Scientist: The binder covers a helical patch and the neighbouring strands and loops of bacterial ferrous iron transport protein A. It is a nanobody, numbered sequentially rather than by an antibody scheme.

The target is: MTLNELKAGQSCKINAVNGSGALRDRLLDMGLTPGTKVALRKIAPMGDPIQVTLRGYELTLRVDDAKSIEIEKEA

The starting binder is: DVQLVESGGGLVHPGGSLRLSCAASGRTISDYAMGWFRQAPGKDREFVAAIDWSGEFTYYADSVQGRFTISRDNDKNSVYLQMNSLKPEDTAVYYCAAEEFGILTPRERFYDYWGRGTQVTVSS

A model of the two together, with the target as the first chain:
């Protein structure tokens, strides 16, 4: 499953970031790396973007970018 | 690429207000996350506020929470920082910055484009 499929209040562990190029490098540099625990905090009313927390800080991502992030749901 | 120009700085008494503007040219900023950072003399540049590409999410440094409001107007290709209840500690050069993938973050190293800054001085 991918990060965009997570619901508000749920957590996951990152399995992989797919794709190539500068966006993938940016996501990895920001800490969206395999093994990292991530929690989905909020989804915008229109369904995009989403707000997540990881490693003690918050990121807001486009749904399209979250589709490239493979996850394993935890709770 | 995109060029960012800040304006609206000046001298103001404690308790006063200022509104900073950041006008973008070269490209539209509708897909970018935008941020404000500041640097006081002799200090490291620090995060002030950020807003995501959609305008739906904002994030503020603790020191300005409740006093400052970031906003964007994609039709005018501009970003704003409304600063209320200003304190002498807010004296700094304020920089507008853009993150090109639309990812909201408080970390300055991820911002790709920067303005030259505008001076804000809060003094009696």
């Amino acid at each position: 499953m991918t990060l965009n499929e997570l619901k508000a209040g749920q957590s996951c562990k990152i399995n992989a970031v797919n794709g190539s190029g500068a966006l993938r490098d940016r996501l990895l540099d920001m800490g969206l790396t395999p093994g990292t625990k991530v929690a989905l905090r909020k989804i915008a009313p229109m369904g995009d973007p989403i707000q997540v927390t990881l490693r003690g800080y918050e990121l807001t991502l486009r749904v399209d970018d979250a589709k490239s992030i493979e996850i394993e749901k935890e709770a | 690429d995109v060029q960012l120009v800040e304006s609206g700085g000046g001298l103001v008494h404690p308790g006063g207000s200022l509104r900073l503007s950041c006008a973008a040219s070269g490209r539209t900023i509708s897909d970018y996350a935008m941020g404000w950072f500041r640097q006081a003399p002799g200090k490291d540049r620090e995060f002030v506020a950020a807003i995501d590409w959609s305008g739906e999410f904002t994030y503020y440094a603790d020191s300005v929470q409740g006093r400052f409001t970031i906003s964007r107007d994609n039709d005018k290709n501009s970003v704003y920082l409304q600063m209320n209840s200003l304190k002498p500690e807010d004296t700094a050069v304020y920089y507008c910055a853009a993150e090109e993938f639309g990812i909201l973050t408080p970390r300055e190293r991820f911002y790709d484009y920067w303005g030259r800054g505008t001076q804000v001085t809060v003094s009696s």

Colleague: All structures and binding effects here are computed predictions, not laboratory measurements. The binder's CDR2 loop lies over the target's Pro49 and Thr60, while CDR3 reaches the helix bearing Arg26 and Met30.

Scientist: Each round builds on the best design so far. Does S54N/G102P favour binding or disfavour it?

Colleague: Favours it, in the prediction, so both substitutions stay. In CDR2, Ser54 grazes the target's Pro49, and Asn54 also brushes Asp48. In CDR3, Gly102 hardly meets the target's Thr60, whereas Pro102 rests against Arg62 and may stiffen the loop. The binder's Trp53 trades Asp48 for Thr60 and Leu61, its Glu56 gains Pro49, and its Asp31 loses its bonds to Arg62. Neither substitution can be credited alone.

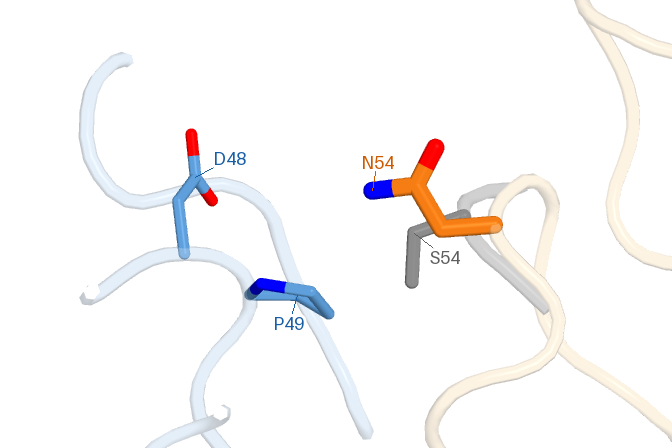
S54N beside Asp48 and Pro49, with the old side chain gray, the new one orange and target residues blue. In every panel, a dashed line is a polar contact in that particular model; the discussion ignores those that don't recur across predictions.

Scientist: Does R107I, in CDR3, strengthen binding?

Colleague: Yes, predicted binding strengthens, and Ile107 is kept. Arg107 both hydrogen-bonds to and lies against the target's Tyr57; isoleucine retains only the packing. A compact nonpolar group may suit that ring better than a flexible, charged one.

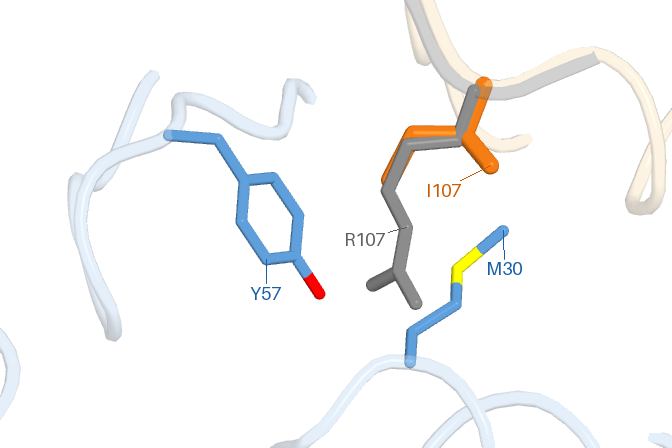
R107I with the target's Met30 and Tyr57.

Scientist: What's the effect of D52S?

Colleague: Negative, and strongly so in the model. Asp52 in CDR2 only skims the target's Pro49 and Thr60, and serine makes no lasting contact. So small a loss hardly explains the result; perhaps aspartate helps shape the loop.

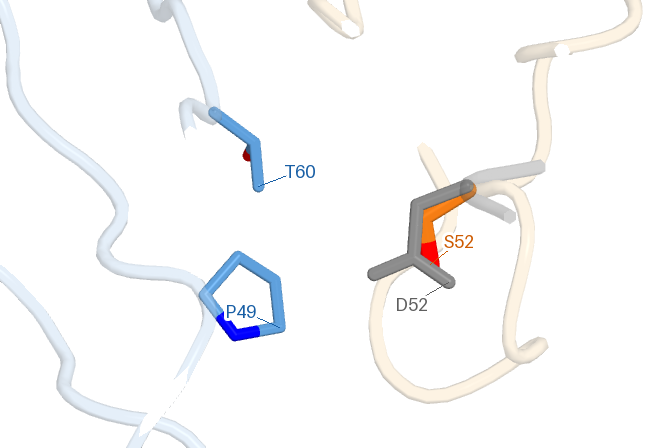
D52S near the target's Pro49 and Thr60.

Scientist: Does F101Y help or hurt?

Colleague: It hurts predicted binding badly. Phe101 in CDR3 nestles against the target's Ala22, Leu23 and Arg26, and its backbone hydrogen-bonds to Arg62. With tyrosine, the binder cannot be placed reliably. The added hydroxyl may lack room or a polar partner.

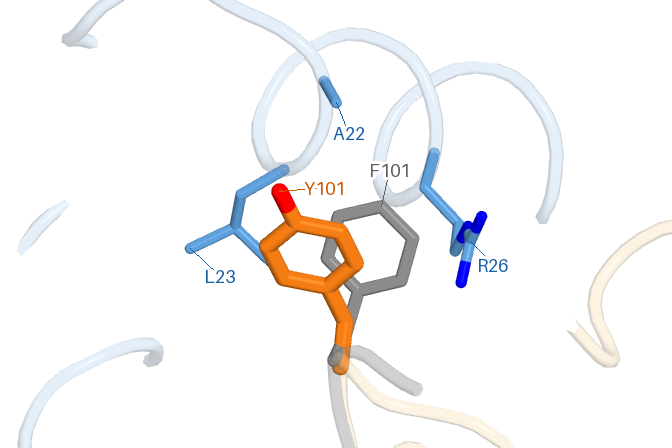
F101Y with the target's Ala22, Leu23 and Arg26.

Scientist: Does F101E strengthen binding?

Colleague: No, computed binding gets much weaker, and the binder's position is uncertain. Despite the target's nearby Arg26, a carboxylate is probably a poor replacement for a ring covering nonpolar Ala22 and Leu23.

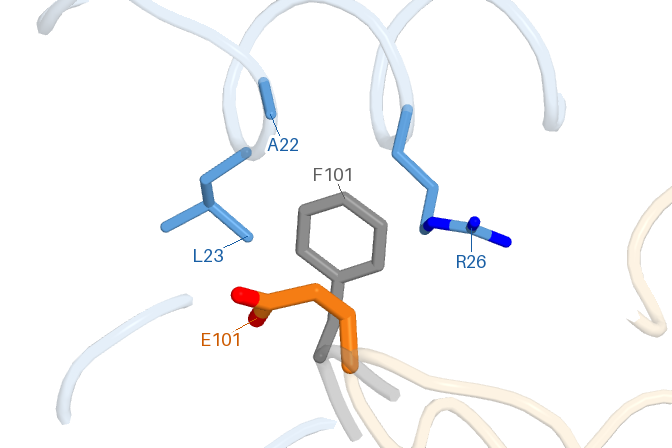
F101E beside the target's Ala22, Leu23 and Arg26.

Scientist: And the effect of I103Y?

Colleague: Sharply negative, by prediction. Ile103 in CDR3 sits against the target's Met30, while tyrosine yields no trustworthy arrangement of the complex. Its large, polar-tipped ring may not fit this hydrophobic spot.

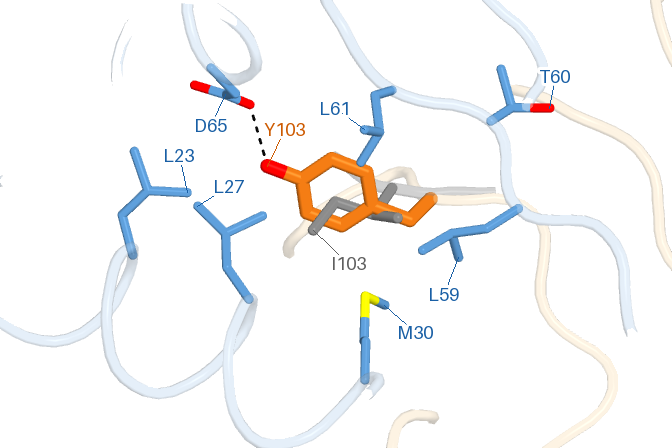
I103Y amid target residues including Leu27, Met30 and Leu59.

Scientist: Does I107H favour binding or disfavour it?

Colleague: Disfavours it heavily in the model. Both side chains lean on the target's Tyr57, so the contacts don't explain the drop. Histidine is more polar, as is the original arginine, which suggests a nonpolar preference here.

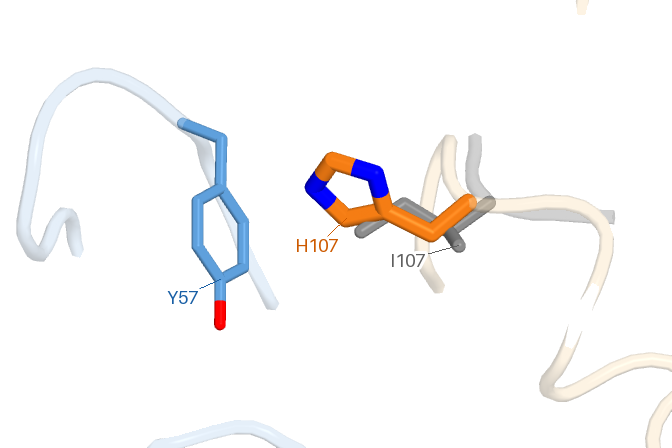
I107H against the target's Tyr57.

Scientist: Does F110Y make binding stronger?

Colleague: No, it is predicted to be far weaker. Phe110 in CDR3 covers the target's Arg26, Asp29 and Met30, with a backbone hydrogen bond to Arg26. Tyrosine keeps all that and adds hydrogen bonds to Asp29. However, the binder's Tyr59 loses its bond to the target's Thr60 backbone, and its Phe101 loses the one to Arg62. The local gain may come at the cost of fit elsewhere.

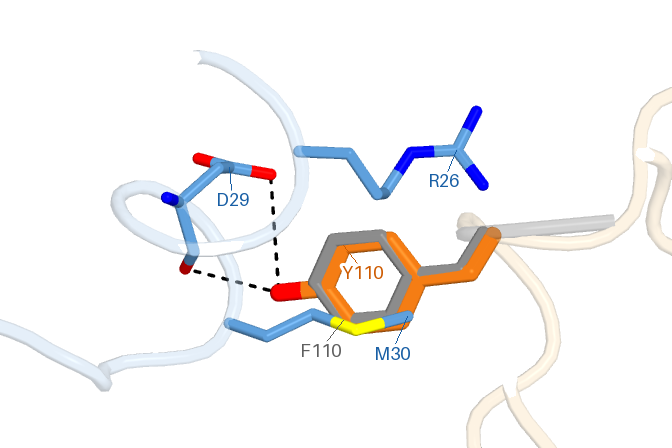
F110Y with the target's Arg26, Asp29 and Met30.

Scientist: What does E99Y do?

Colleague: Negative, with a large predicted loss. Glu99 in CDR3 forms a salt bridge with the target's Arg26. Tyrosine cannot supply that charge, which may be why no dependable binding position emerges.

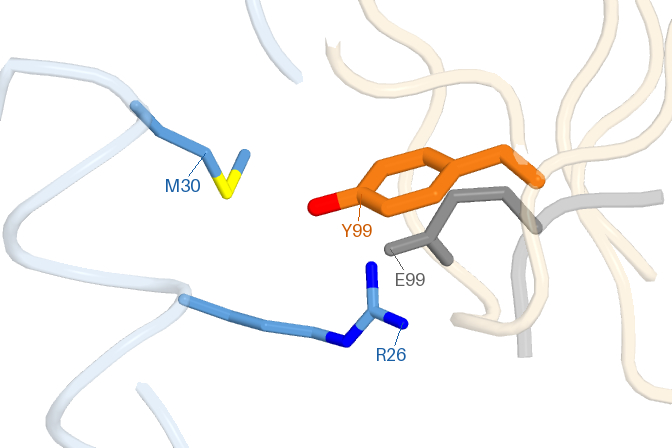
E99Y near the target's Arg26 and Met30.

Scientist: Is F101M favourable or unfavourable?

Colleague: Very unfavourable, as computed. Methionine still touches the target's Ala22, Leu23 and Arg26, but the backbone bond to Arg62 is gone. Hydrophobicity alone seems insufficient; the flat ring may fit better than a flexible chain.

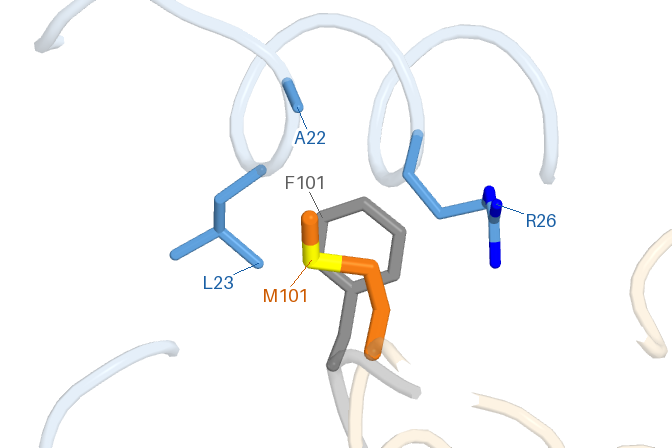
F101M against the target's Ala22, Leu23 and Arg26.

Scientist: Does P106E strengthen binding?

Colleague: Yes, the modelled binding strengthens, and Glu106 is carried forward. Pro106 in CDR3 just brushes the target's Glu58; glutamate lightly touches Tyr57 too. The binder's Arg109 meanwhile loses a salt bridge with the target's Asp29. These contacts don't account for the gain, though removing proline might let the loop relax.

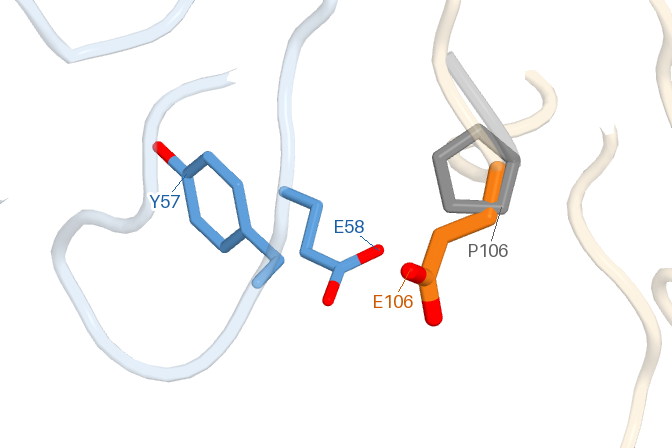
P106E near the target's Tyr57 and Glu58.

Scientist: What's the effect of D112Q?

Colleague: Negative, according to the prediction. Asp112 in CDR3 also forms a salt bridge with the target's Arg26, which neutral glutamine only grazes. Losing the charge pairing is the likely cost.

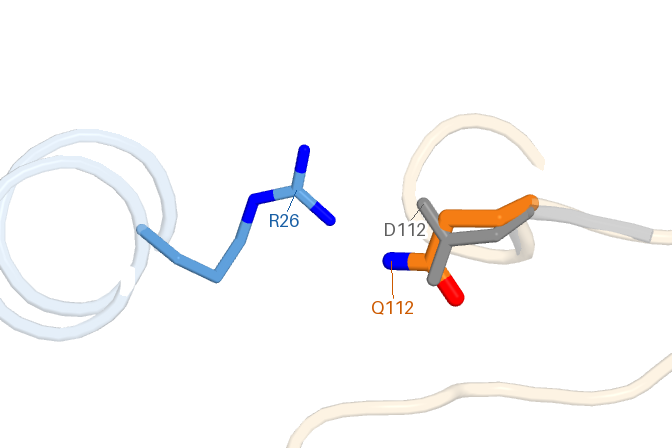
D112Q beside the target's Arg26.

Scientist: Does F57W favour binding or disfavour it?

Colleague: Disfavours it, in the calculation. Phe57 in CDR2 lies across the target's Lys42, Ala44, Pro49, Gln51 and Thr60. Tryptophan exchanges Gln51 for Ile43. The binder's Tyr59 gains a hydrogen bond to Gln51, while its Glu56 leaves Pro49. The larger ring may unsettle its neighbours.

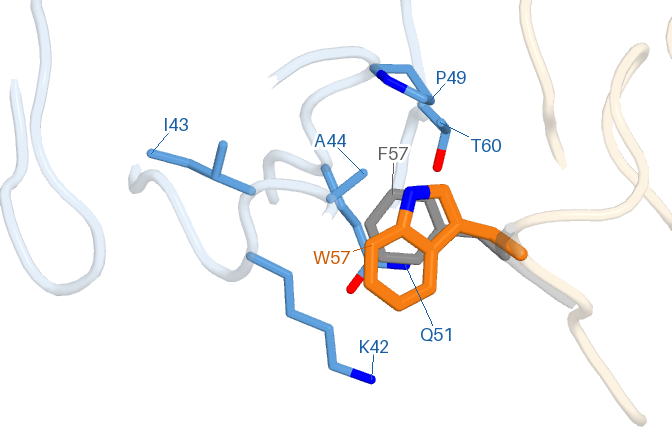
F57W among the target's Lys42, Ile43, Ala44, Pro49, Gln51 and Thr60.

Scientist: Does F101P tighten binding?

Colleague: No, binding is expected to weaken greatly. Proline retains the target's Leu23 and Arg26 but loses Ala22. It probably covers too little of the patch, and may also distort the loop.

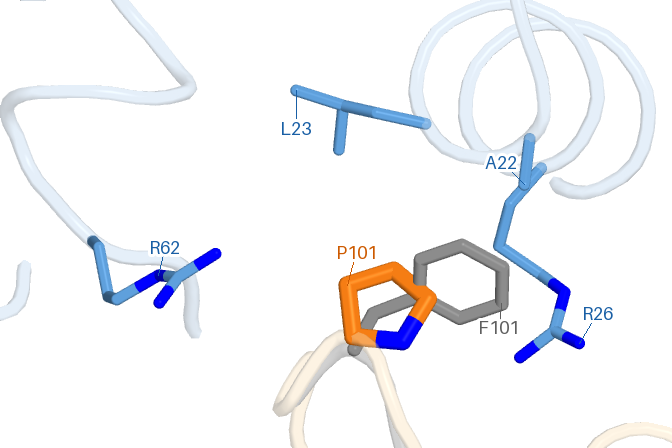
F101P with the target's Ala22, Leu23, Arg26 and Arg62.

Scientist: And D52H?

Colleague: Negative, by a wide predicted margin. Aspartate's light touch on the target's Pro49 and Thr60 gives way to an uncertain complex. Since smaller serine also fares badly, the missing carboxylate may matter more than bulk.

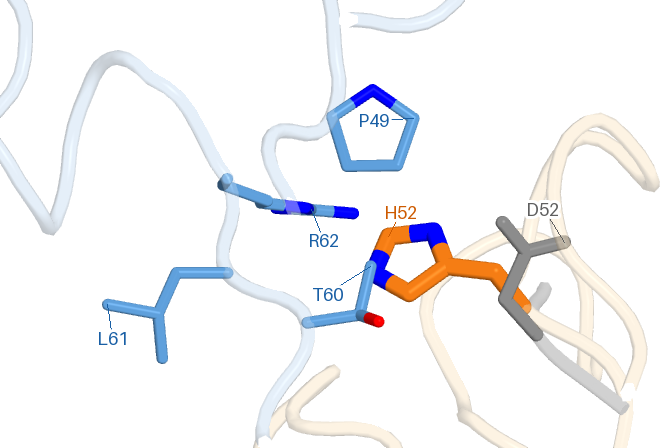
D52H near the target's Pro49, Thr60, Leu61 and Arg62.

Scientist: Does D52T/W53M help or hurt?

Colleague: It hurts the computed binding severely, leaving no reliable placement. Besides Asp52, it removes CDR2's Trp53, whose broad ring spans the target's Pro49, Thr60, Leu61 and Arg62. Methionine may cover that surface poorly, but the substitutions' effects cannot be separated.

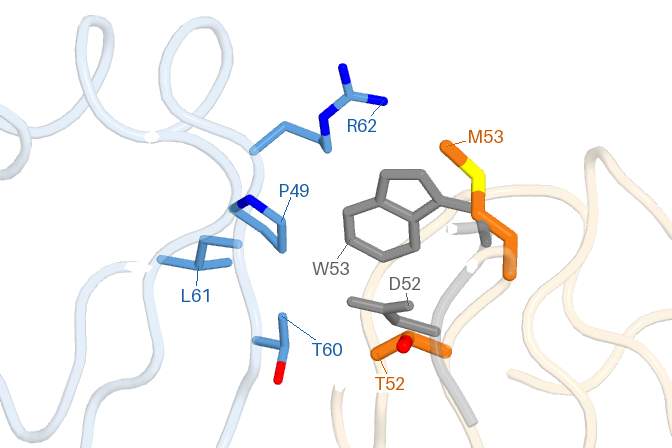
D52T/W53M with the target's Pro49, Thr60, Leu61 and Arg62.

Scientist: Does E99G strengthen binding?

Colleague: No, predicted binding gets far weaker. Glycine gives up the salt bridge to the target's Arg26 and makes no steady contact. The binder's Arg109 regains Asp29, but its Ile103 slips off Leu59. Together with the tyrosine result, this suggests the acid matters.

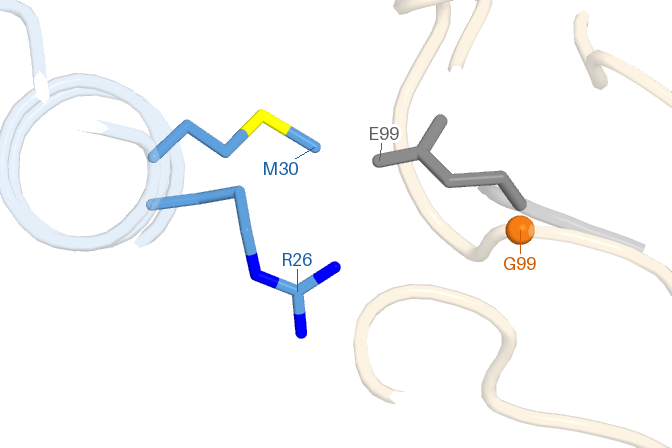
E99G near the target's Arg26 and Met30.

Scientist: What's the effect of E56I/I103E?

Colleague: Strongly negative in the model, with the binder's position unresolved. In the best design so far, CDR2's Glu56 rests on the target's Ala44 and Pro49, and Ile103 on Leu27, Met30 and Leu59. Putting a charge among those greasy side chains is plausibly costly, though E56I may contribute.

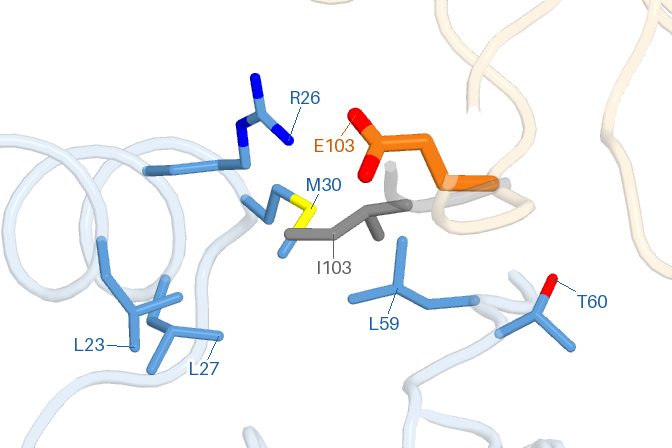
I103E amid target residues including Leu27, Met30 and Leu59.

Scientist: Which design is best overall?

Colleague: The one carrying S54N/G102P/P106E/R107I. It is predicted to bind far better than the start, with a confidently modelled interface.

Its sequence is: DVQLVESGGGLVHPGGSLRLSCAASGRTISDYAMGWFRQAPGKDREFVAAIDWNGEFTYYADSVQGRFTISRDNDKNSVYLQMNSLKPEDTAVYYCAAEEFPILTEIERFYDYWGRGTQVTVSS

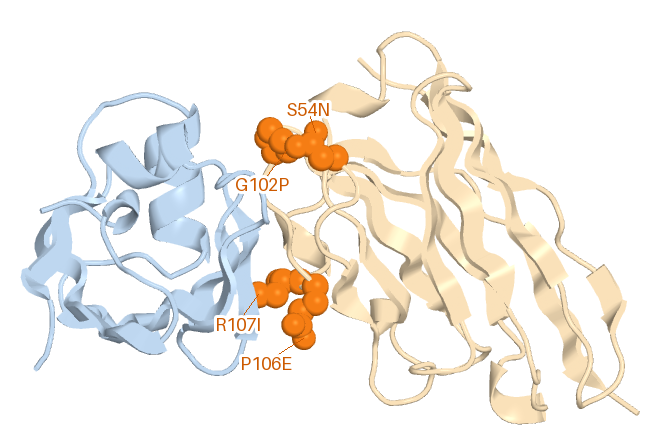
The final complex, with the target pale blue, the binder pale orange and the changed side chains as orange spheres.

Scientist: So what does this target want from a binder?

Colleague: Against its helix, the predictions favour acids at binder positions 99 and 112 to pair with Arg26, phenylalanines at 101 and 110, and isoleucine at 103 beside Met30. Along its strands and loops, they favour keeping the binder's Trp53 and Phe57, with Asp52 alongside, and a nonpolar Ile107 on Tyr57. The binder's Leu104 and Tyr59 hydrogen-bond to the target's Thr60, though neither is varied. Glu106 and the Asn54/Pro102 pair are also favoured, for less certain reasons.

They argue against removing the acids at 52, 99 or 112, enlarging the interface phenylalanines, or putting polar groups into the hydrophobic patches, even where a new hydrogen bond is on offer.